Edits to an antibody Fv directed at a Bacteroidota (2Fe-2S) ferredoxin domain-containing protein

A tyrosine flanked by methionines and a valine marks the helical part of the site on this (2Fe-2S) ferredoxin domain-containing protein. All structures and binding effects below were computed and remain untested by experiment.

Target sequence: MEKINVKICVGTMCYVMGGAELRDVIESLPQNILEHLNVSYSPCLGCGKGEQAPPFIEVNGKRIAGVSKNSLIQIVKEEVRNVI

Starting Fv: VH: EVQLQESGPSLVKPSQTLSLTCSVTGDSVSSDVWSWIRKFPGNKLEYMGYITYDGRTGYHPSLKSRISITRDTSKNQHYLQLSSVTTEDTATYYCANLEDGYWGEGTLVTVSA VL: DIVLTQSPATLSVTPGDSVSLSCRASQSIRFILHWYQQKSHESPRLLIKYANMLESGIPSRFSGSGSGTDFTLSINSVETEDFGMYFCQQENRLPFTFGGGTKLEIK

Predicted structure:
């Protein structure tokens, strides 16, 4: 079974712009979702000022901007649904 | 390259407001978040708070009632105000861009009658 | 608040020795731990971000490891310019906190 790679951006900018919750949210997802994920953390390497709003994640290499607690849950659930 | 320099009075009396300026010069940073950190006698470091490019702030809970961080984008300056100081606020104060690892030289502020 | 406990408080070595400095967090901080060097009368110098990412311009004799609560800064073959204070810092949760420091001094 191919797992979904989810990378949470943990730079200072991502933290202060609403990303602080994302690392807790992803880790507290139900086990039946978590078992399909490879969760990793990556620094925010200067994410481009003003172009897209932090916080950022990557899902299977695709960068997604402006991620909230609720949109993170929705994105991950949708990706898991697509591989089951 | 980015350079940061703290400035302000080196001596402040108890109950007064400590006011410092951070002046930023040089090229660009990868993260427009600016922080204040202080180092107490005895080498204890304390993160005080930050301000973002769009003016959001976050403060250390123990300082929240006394601290204000502001910015003047046109001057490339960020400001720290700490009210009602006591001798326990004696420290070297730094401004920093933590994401890129840029720190100012630090300025010693002594609170003494 | 997340407490970072650094040990030892002082480490006395001869140039050429290899050393390891410890930082332990009171709760998981994932990988969001940074290491700084501070020499007398200087500002802190960032060495390592996110536990193991060596900053540009920092000698390769410095390395970091660990995750969760236990972290290590290693210096392979200490040079005379390496003596000074070393601090760990977490950015996993506000308030961001620093360790109490390890003094690396000449034996």
């Amino acid at each position: 079974m191919e797992k979904i790679n989810v990378k949470i951006c943990v730079g200072t900018m991502c933290y202060v712009m609403g990303g602080a919750e994302l690392r807790d949210v992803i880790e507290s997802l139900p086990q039946n979702i978590l078992e399909h994920l490879n969760v990793s953390y990556s620094p925010c390497l200067g994410c481009g000022k003003g172009e897209q709003a932090p916080p950022f994640i990557e899902v299977n290499g695709k960068r997604i901007a402006g991620v909230s607690k609720n949109s993170l849950i929705q994105i991950v659930k949708e990706e898991v649904r697509n591989v089951i | 390259e980015v350079q940061l320099q703290e400035s302000g009075p080196s001596l402040v009396k108890p109950s007064q407001t400590l006011s410092l300026t951070c002046s930023v010069t040089g090229d660009s940073v990868s993260s427009d978040v600016w922080s204040w950190i202080r180092k107490f006698p005895g080498n204890k470091l304390e993160y005080m708070g930050y301000i973002t490019y769009d003016g959001r702030t976050g403060y250390h809970p123990s300082l929240k009632s006394r601290i204000s961080i502001t910015r003047d984008t046109s001057k490339n300056q960020h400001y720290l105000q700490l009210s009602s100081v006591t001798t326990e606020d004696t420290a070297t104060y730094y401004c920093a861009n933590l994401e890129d690892g840029y720190w100012g030289e630090g300025t010693l502020v002594t609170v003494s009658a | 608040d997340i407490v970072l406990t650094q040990s030892p408080a002082t480490l006395s070595v001869t140039p050429g020795d290899s050393v390891s400095l410890s930082c332990r967090a009171s709760q998981s901080i994932r990988f969001i731990l940074h290491w700084y060097q501070q020499k007398s009368h200087e500002s802190p110098r960032l060495l390592i971000k996110y536990a193991n990412m060596l900053e540009s311009g920092i000698p390769s004799r410095f390395s970091g490891s660990g995750s969760g609560t236990d972290f290590t800064l290693s210096i392979n073959s200490v040079e005379t310019e390496d003596f000074g204070m070393y601090f760990c810092q977490q950015e996993n949760r506000l308030p961001f906190t620093f360790g109490g420091g390890t003094k690396l001094e000449i034996k």

Numbering is sequential along each chain. Initially, the light chain held that tyrosine, target Tyr15, and the heavy chain covered neighboring Met13, Val16 and Met17. Each step edited the parent sequence, the best design so far.

The first variant combined heavy-chain S30Q, V33Y and R56L with light-chain I32Y and was predicted to perform far worse than the parent sequence. It could not be placed reliably. Heavy-chain Val33 had rested on target Met13 and Val16, and light-chain Ile32 on target Val10, so tyrosines may have crowded these spots.

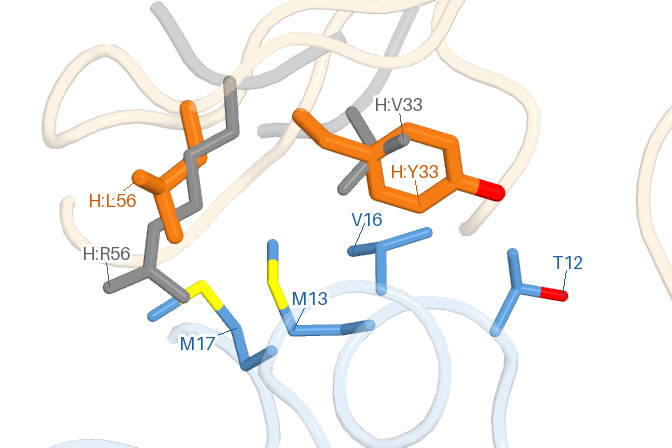
Heavy-chain V33Y and R56L near target Thr12, Met13, Val16 and Met17, with old side chains gray, new ones orange and target residues blue. Each close-up shows one of several predicted models, with close polar atoms joined by dashes; the description keeps to bonds found in a majority of the models.

Heavy-chain D32N and light-chain R30K came next, and enhanced predicted binding. Light-chain Lys30 kept arginine's salt bridge to target Glu27 and contact with Tyr41, but no longer bridged to Asp24 or pressed against like-charged Arg23, which gained a hydrogen bond from light-chain Asn92. Heavy-chain Asn32 only grazed the target. Neither edit was isolated, and both were carried forward.

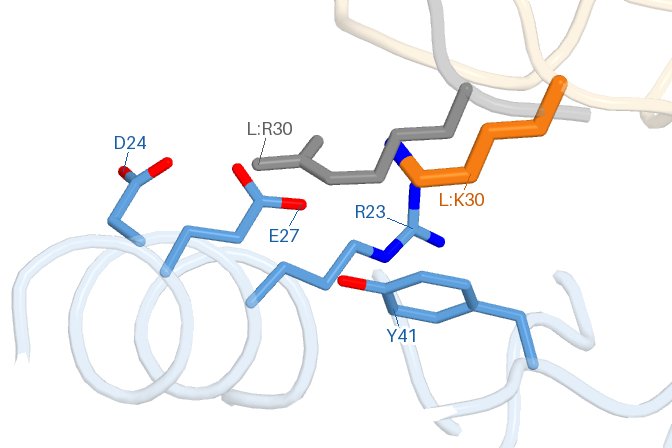
Light-chain R30K near target Arg23, Asp24, Glu27 and Tyr41.

Heavy-chain S31I was inconsequential for modeled binding and was dropped. Isoleucine lay against target Met13 and Pro54, where serine had hardly engaged, but lost packing at target Val16 and Thr12 may have offset this.

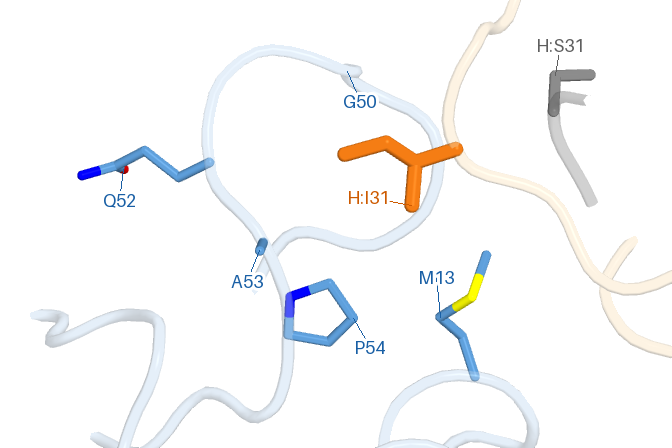
Heavy-chain S31I near target Met13 and Pro54.

Heavy-chain Y50R with light-chain E91S was expected to make the Fv stick much less tightly. Arginine still met target Val16, but brought charge to a nonpolar spot. Serine, shorter than glutamate, lost the hydrogen bond to target Thr12. Either could have been responsible.

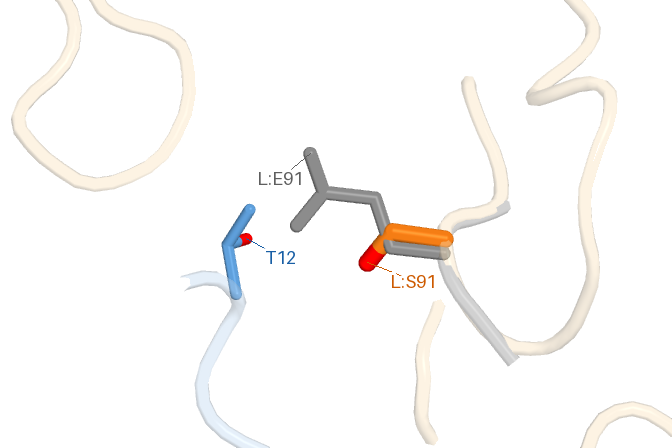
Light-chain E91S near target Thr12.

In simulations, the variant with heavy-chain N32D and light-chain K30Y, F31N and I32M bound far less favorably than the parent sequence. No dependable structure emerged. The edits removed the lysine paired with target Glu27 and the phenylalanine spanning target Val10, Tyr41, Ser42 and Pro43, both plausible costs.

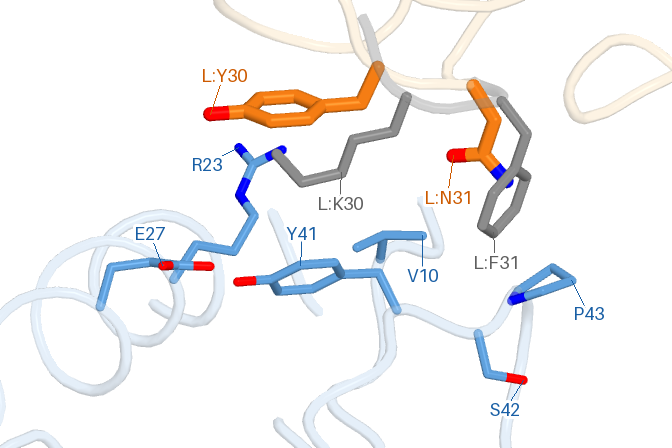
Light-chain F31N and K30Y near target Val10, Glu27, Tyr41 and Pro43.

In terms of predicted binding, heavy-chain D54Y was a setback. Tyrosine leaned on target Met17, which aspartate had only brushed, yet the added contact did not help, and the structure offered no clear reason.

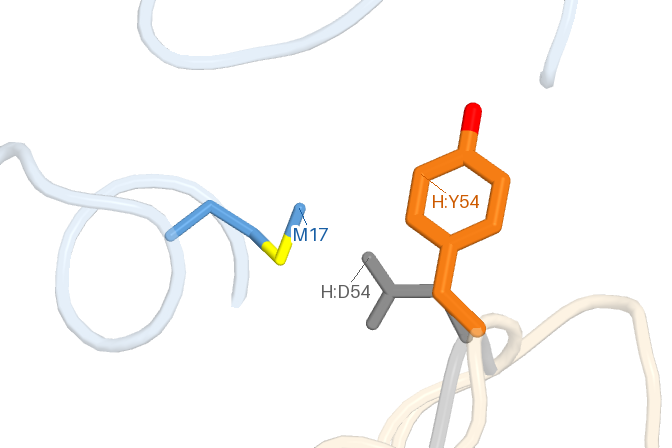
Heavy-chain D54Y near target Met17.

A variant joining heavy-chain Y50R to light-chain I32S, N92M and L94P was computed to perform far worse, with an uncertain placement. Light-chain Asn92 had hydrogen-bonded to target Arg23, which methionine's side chain does poorly. Light-chain Leu94 had made a backbone hydrogen bond to target Tyr15, which proline, lacking an amide hydrogen, might disrupt.

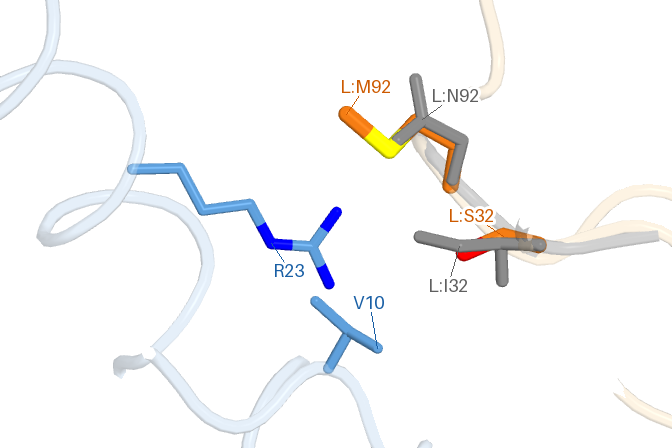
Light-chain N92M and I32S near target Val10 and Arg23, with the variant laid onto the earlier design's pose.

Heavy-chain E99F had no net effect on predicted binding and was set aside. Glutamate's hydrogen bonds to the backbone of target Thr12 and Met13 gave way to ring packing on Met13 and Cys47. Light-chain Tyr50 picked up a bond to the Thr12 backbone, perhaps compensating.

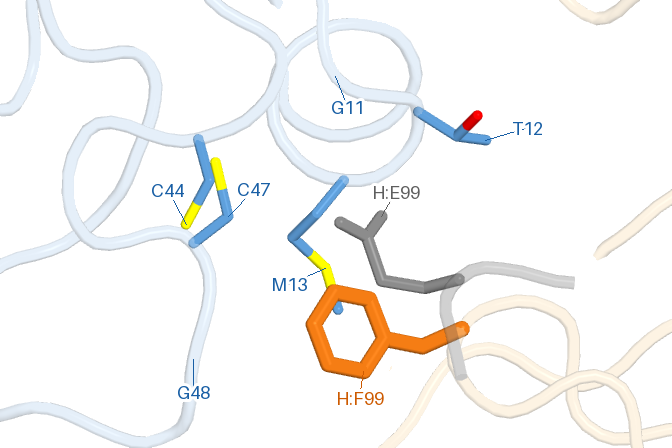
Heavy-chain E99F near target Thr12, Met13 and Cys47.

Light-chain I32L with R93K was harmful to modeled binding. Leucine touched target Val10 as isoleucine had, but lysine lost arginine's salt bridge to target Asp24. That loss was the likelier cause, suggesting that arginine's reach mattered as well as its charge.

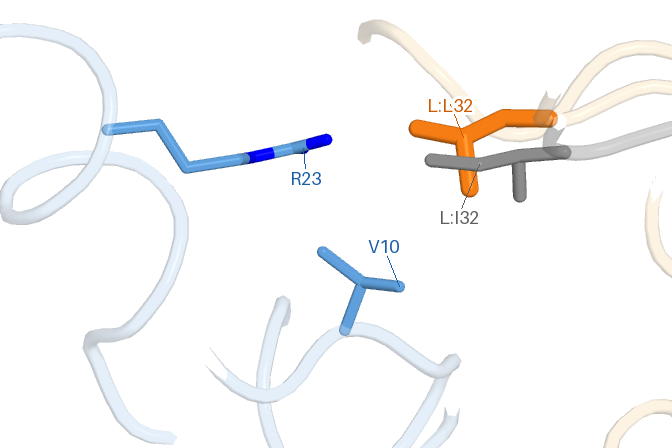
Light-chain I32L near target Val10 and Arg23.

Light-chain F96W was predicted to make the Fv stick more tightly. Tryptophan preserved phenylalanine's contacts with target Thr12 and Tyr15 and extended to Val16, so the larger ring probably filled spare room against the helix. This variant became the parent sequence.

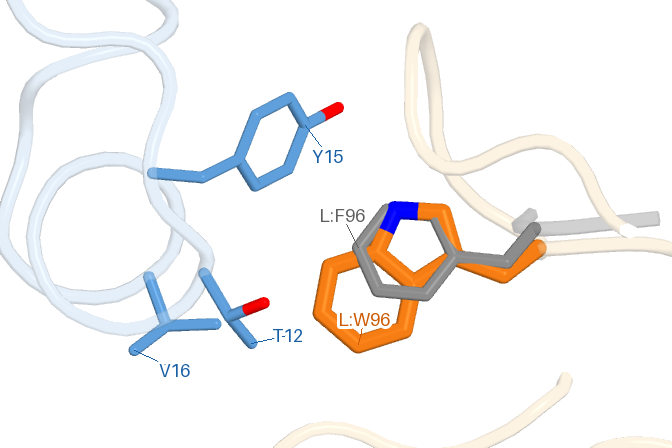
Light-chain F96W near target Thr12, Tyr15 and Val16.

With heavy-chain Y53L and light-chain F31Y, the simulated complex was less favorable. Leucine retained tyrosine's packing on target Met13 and Met17. Light-chain Tyr31, however, lost phenylalanine's hold on target Val10, Tyr41 and Pro43, suggesting that the patch accommodated a hydroxyl poorly.

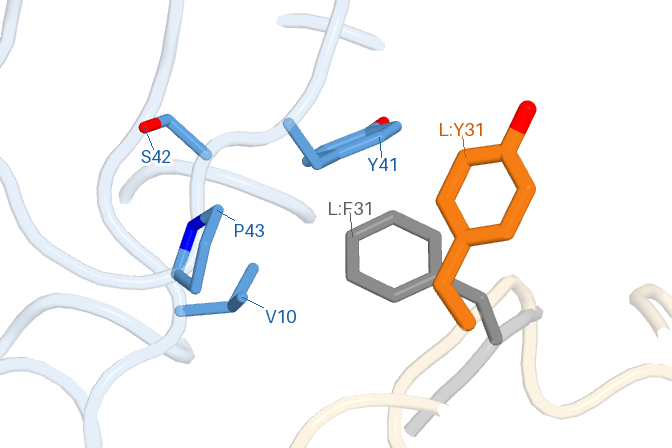
Light-chain F31Y near target Val10, Tyr41, Ser42 and Pro43.

Heavy-chain T52Y with light-chain L94F meant a large loss in predicted binding. Phenylalanine reproduced leucine's contacts with target Tyr15. Tyrosine added target Met13 to threonine's contacts with Val16 and Met17, but heavy-chain Tyr53 left Met17 and heavy-chain Glu99 lost packing on target Thr12. The ring may have displaced its neighbors.

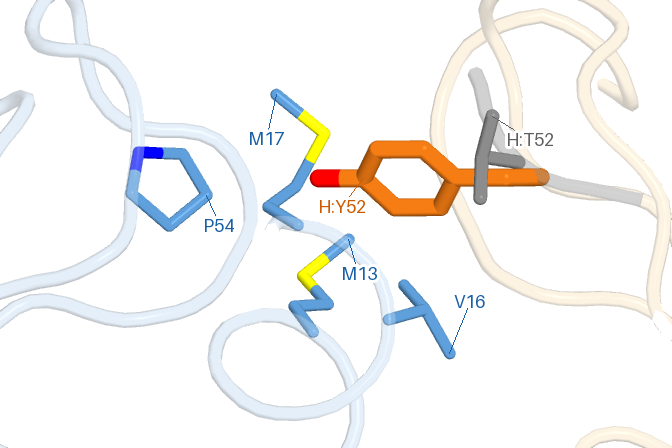
Heavy-chain T52Y near target Met13, Val16 and Met17.

The variant carrying heavy-chain T52F and light-chain E91F, R93H and W96L was modeled as performing far worse. A ring at heavy-chain 52 again reached target Met13 while heavy-chain Tyr53 lost Met17. The light-chain edits respectively gave up the hydrogen bond to target Thr12, the Asp24 salt bridge, and packing on Thr12 and Val16. New contacts around target Tyr15 apparently could not compensate.

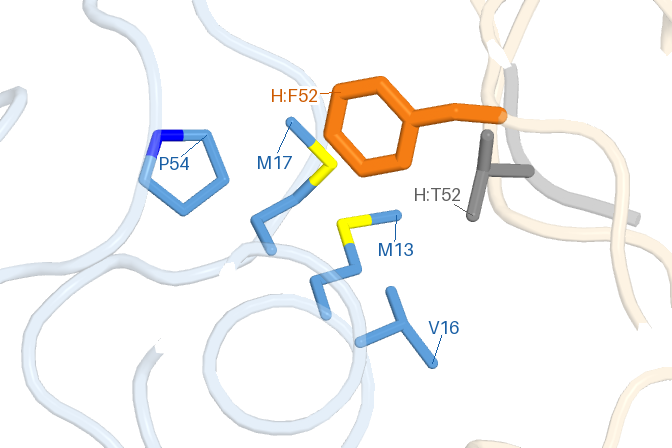
Heavy-chain T52F near target Met13, Val16, Met17 and Pro54.

Heavy-chain R56K with light-chain Y50L greatly impaired predicted binding. Lysine exchanged arginine's packing on target Met17 for a hydrogen bond to the Val16 backbone. Leucine kept tyrosine's contact with target Pro43 and reached Val10, while light-chain Phe31 lost Val10 and light-chain Lys30 lost target Tyr41. This rearrangement may explain the decline.

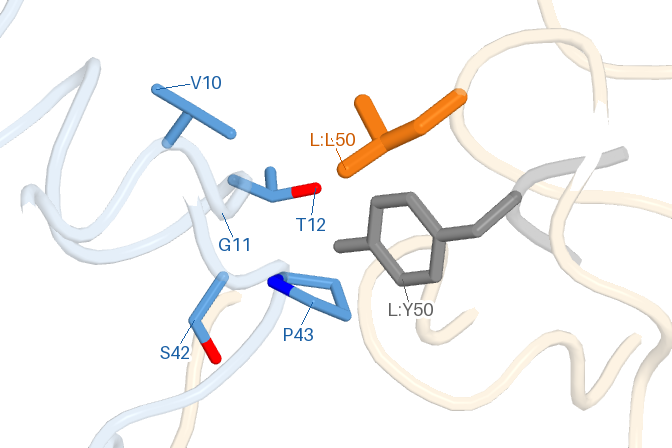
Light-chain Y50L near target Val10 and Pro43.

Heavy-chain S31R was inconsequential in the calculations and was not retained. Serine had just skimmed target Lys49, and arginine found no lasting partner, consistent with a tolerant position at the rim.

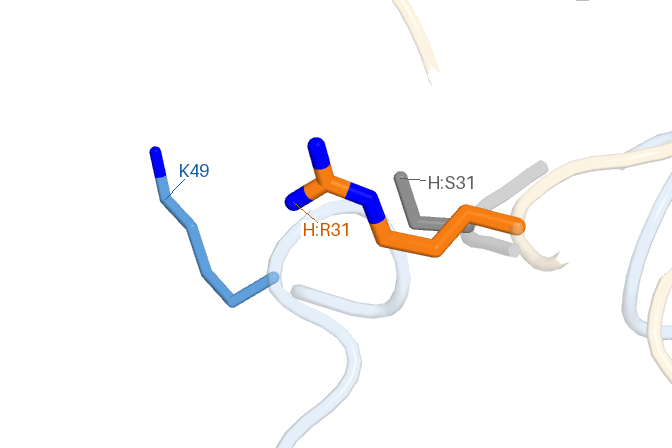
Heavy-chain S31R near target Lys49.

Heavy-chain S31R, Y53L and T57S with light-chain E91R were expected to make the Fv stick more tightly, and all were kept. Heavy-chain Arg31 now hydrogen-bonded to the backbone of target Gly48, heavy-chain Leu53 still covered target Met13 and Met17, and heavy-chain Ser57 stayed clear of the target. Light-chain Arg91 preserved the hydrogen bond to target Thr12 despite the charge reversal, suggesting that a long polar side chain mattered more than its sign. No single edit could be credited.

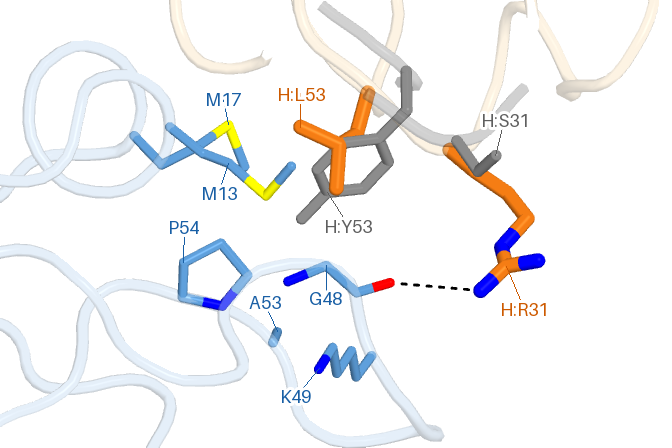
Heavy-chain Y53L and S31R near target Met13, Met17 and Gly48.

This last variant was the best overall, with a confidently modeled interface and predicted binding far better than at the start. It carried heavy-chain S31R, D32N, Y53L and T57S and light-chain R30K, E91R and F96W.

Final Fv: VH: EVQLQESGPSLVKPSQTLSLTCSVTGDSVSRNVWSWIRKFPGNKLEYMGYITLDGRSGYHPSLKSRISITRDTSKNQHYLQLSSVTTEDTATYYCANLEDGYWGEGTLVTVSA VL: DIVLTQSPATLSVTPGDSVSLSCRASQSIKFILHWYQQKSHESPRLLIKYANMLESGIPSRFSGSGSGTDFTLSINSVETEDFGMYFCQQRNRLPWTFGGGTKLEIK

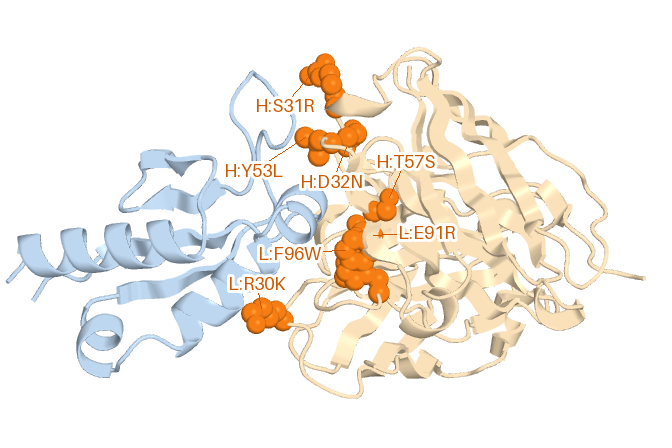
The final complex, with the target pale blue, the Fv pale orange and side chains that differ from the start as orange spheres.

The predictions favored close nonpolar cover of target Met13, Tyr15, Val16 and Met17, with tryptophan at light-chain 96 the only gain traced to a single edit. The best design also kept light-chain Leu94, compact residues at heavy-chain 33 and 52, and tyrosine at position 50 of both chains. Target Val10, Tyr41 and Pro43 appeared to prefer phenylalanine at light-chain 31, with isoleucine beside it. The favored polar partners were a long hydrogen-bonding residue at light-chain 91 for target Thr12, and light-chain Lys30, Asn92 and Arg93 for target Glu27, Arg23 and Asp24, respectively. Heavy-chain 31 and 99 tolerated different chemistries. The models argued against tyrosine at heavy-chain 54 and, less directly because edits came together, against rings at heavy-chain 52, arginine at heavy-chain 50, and replacing light-chain Phe31 or Arg93 even with close relatives.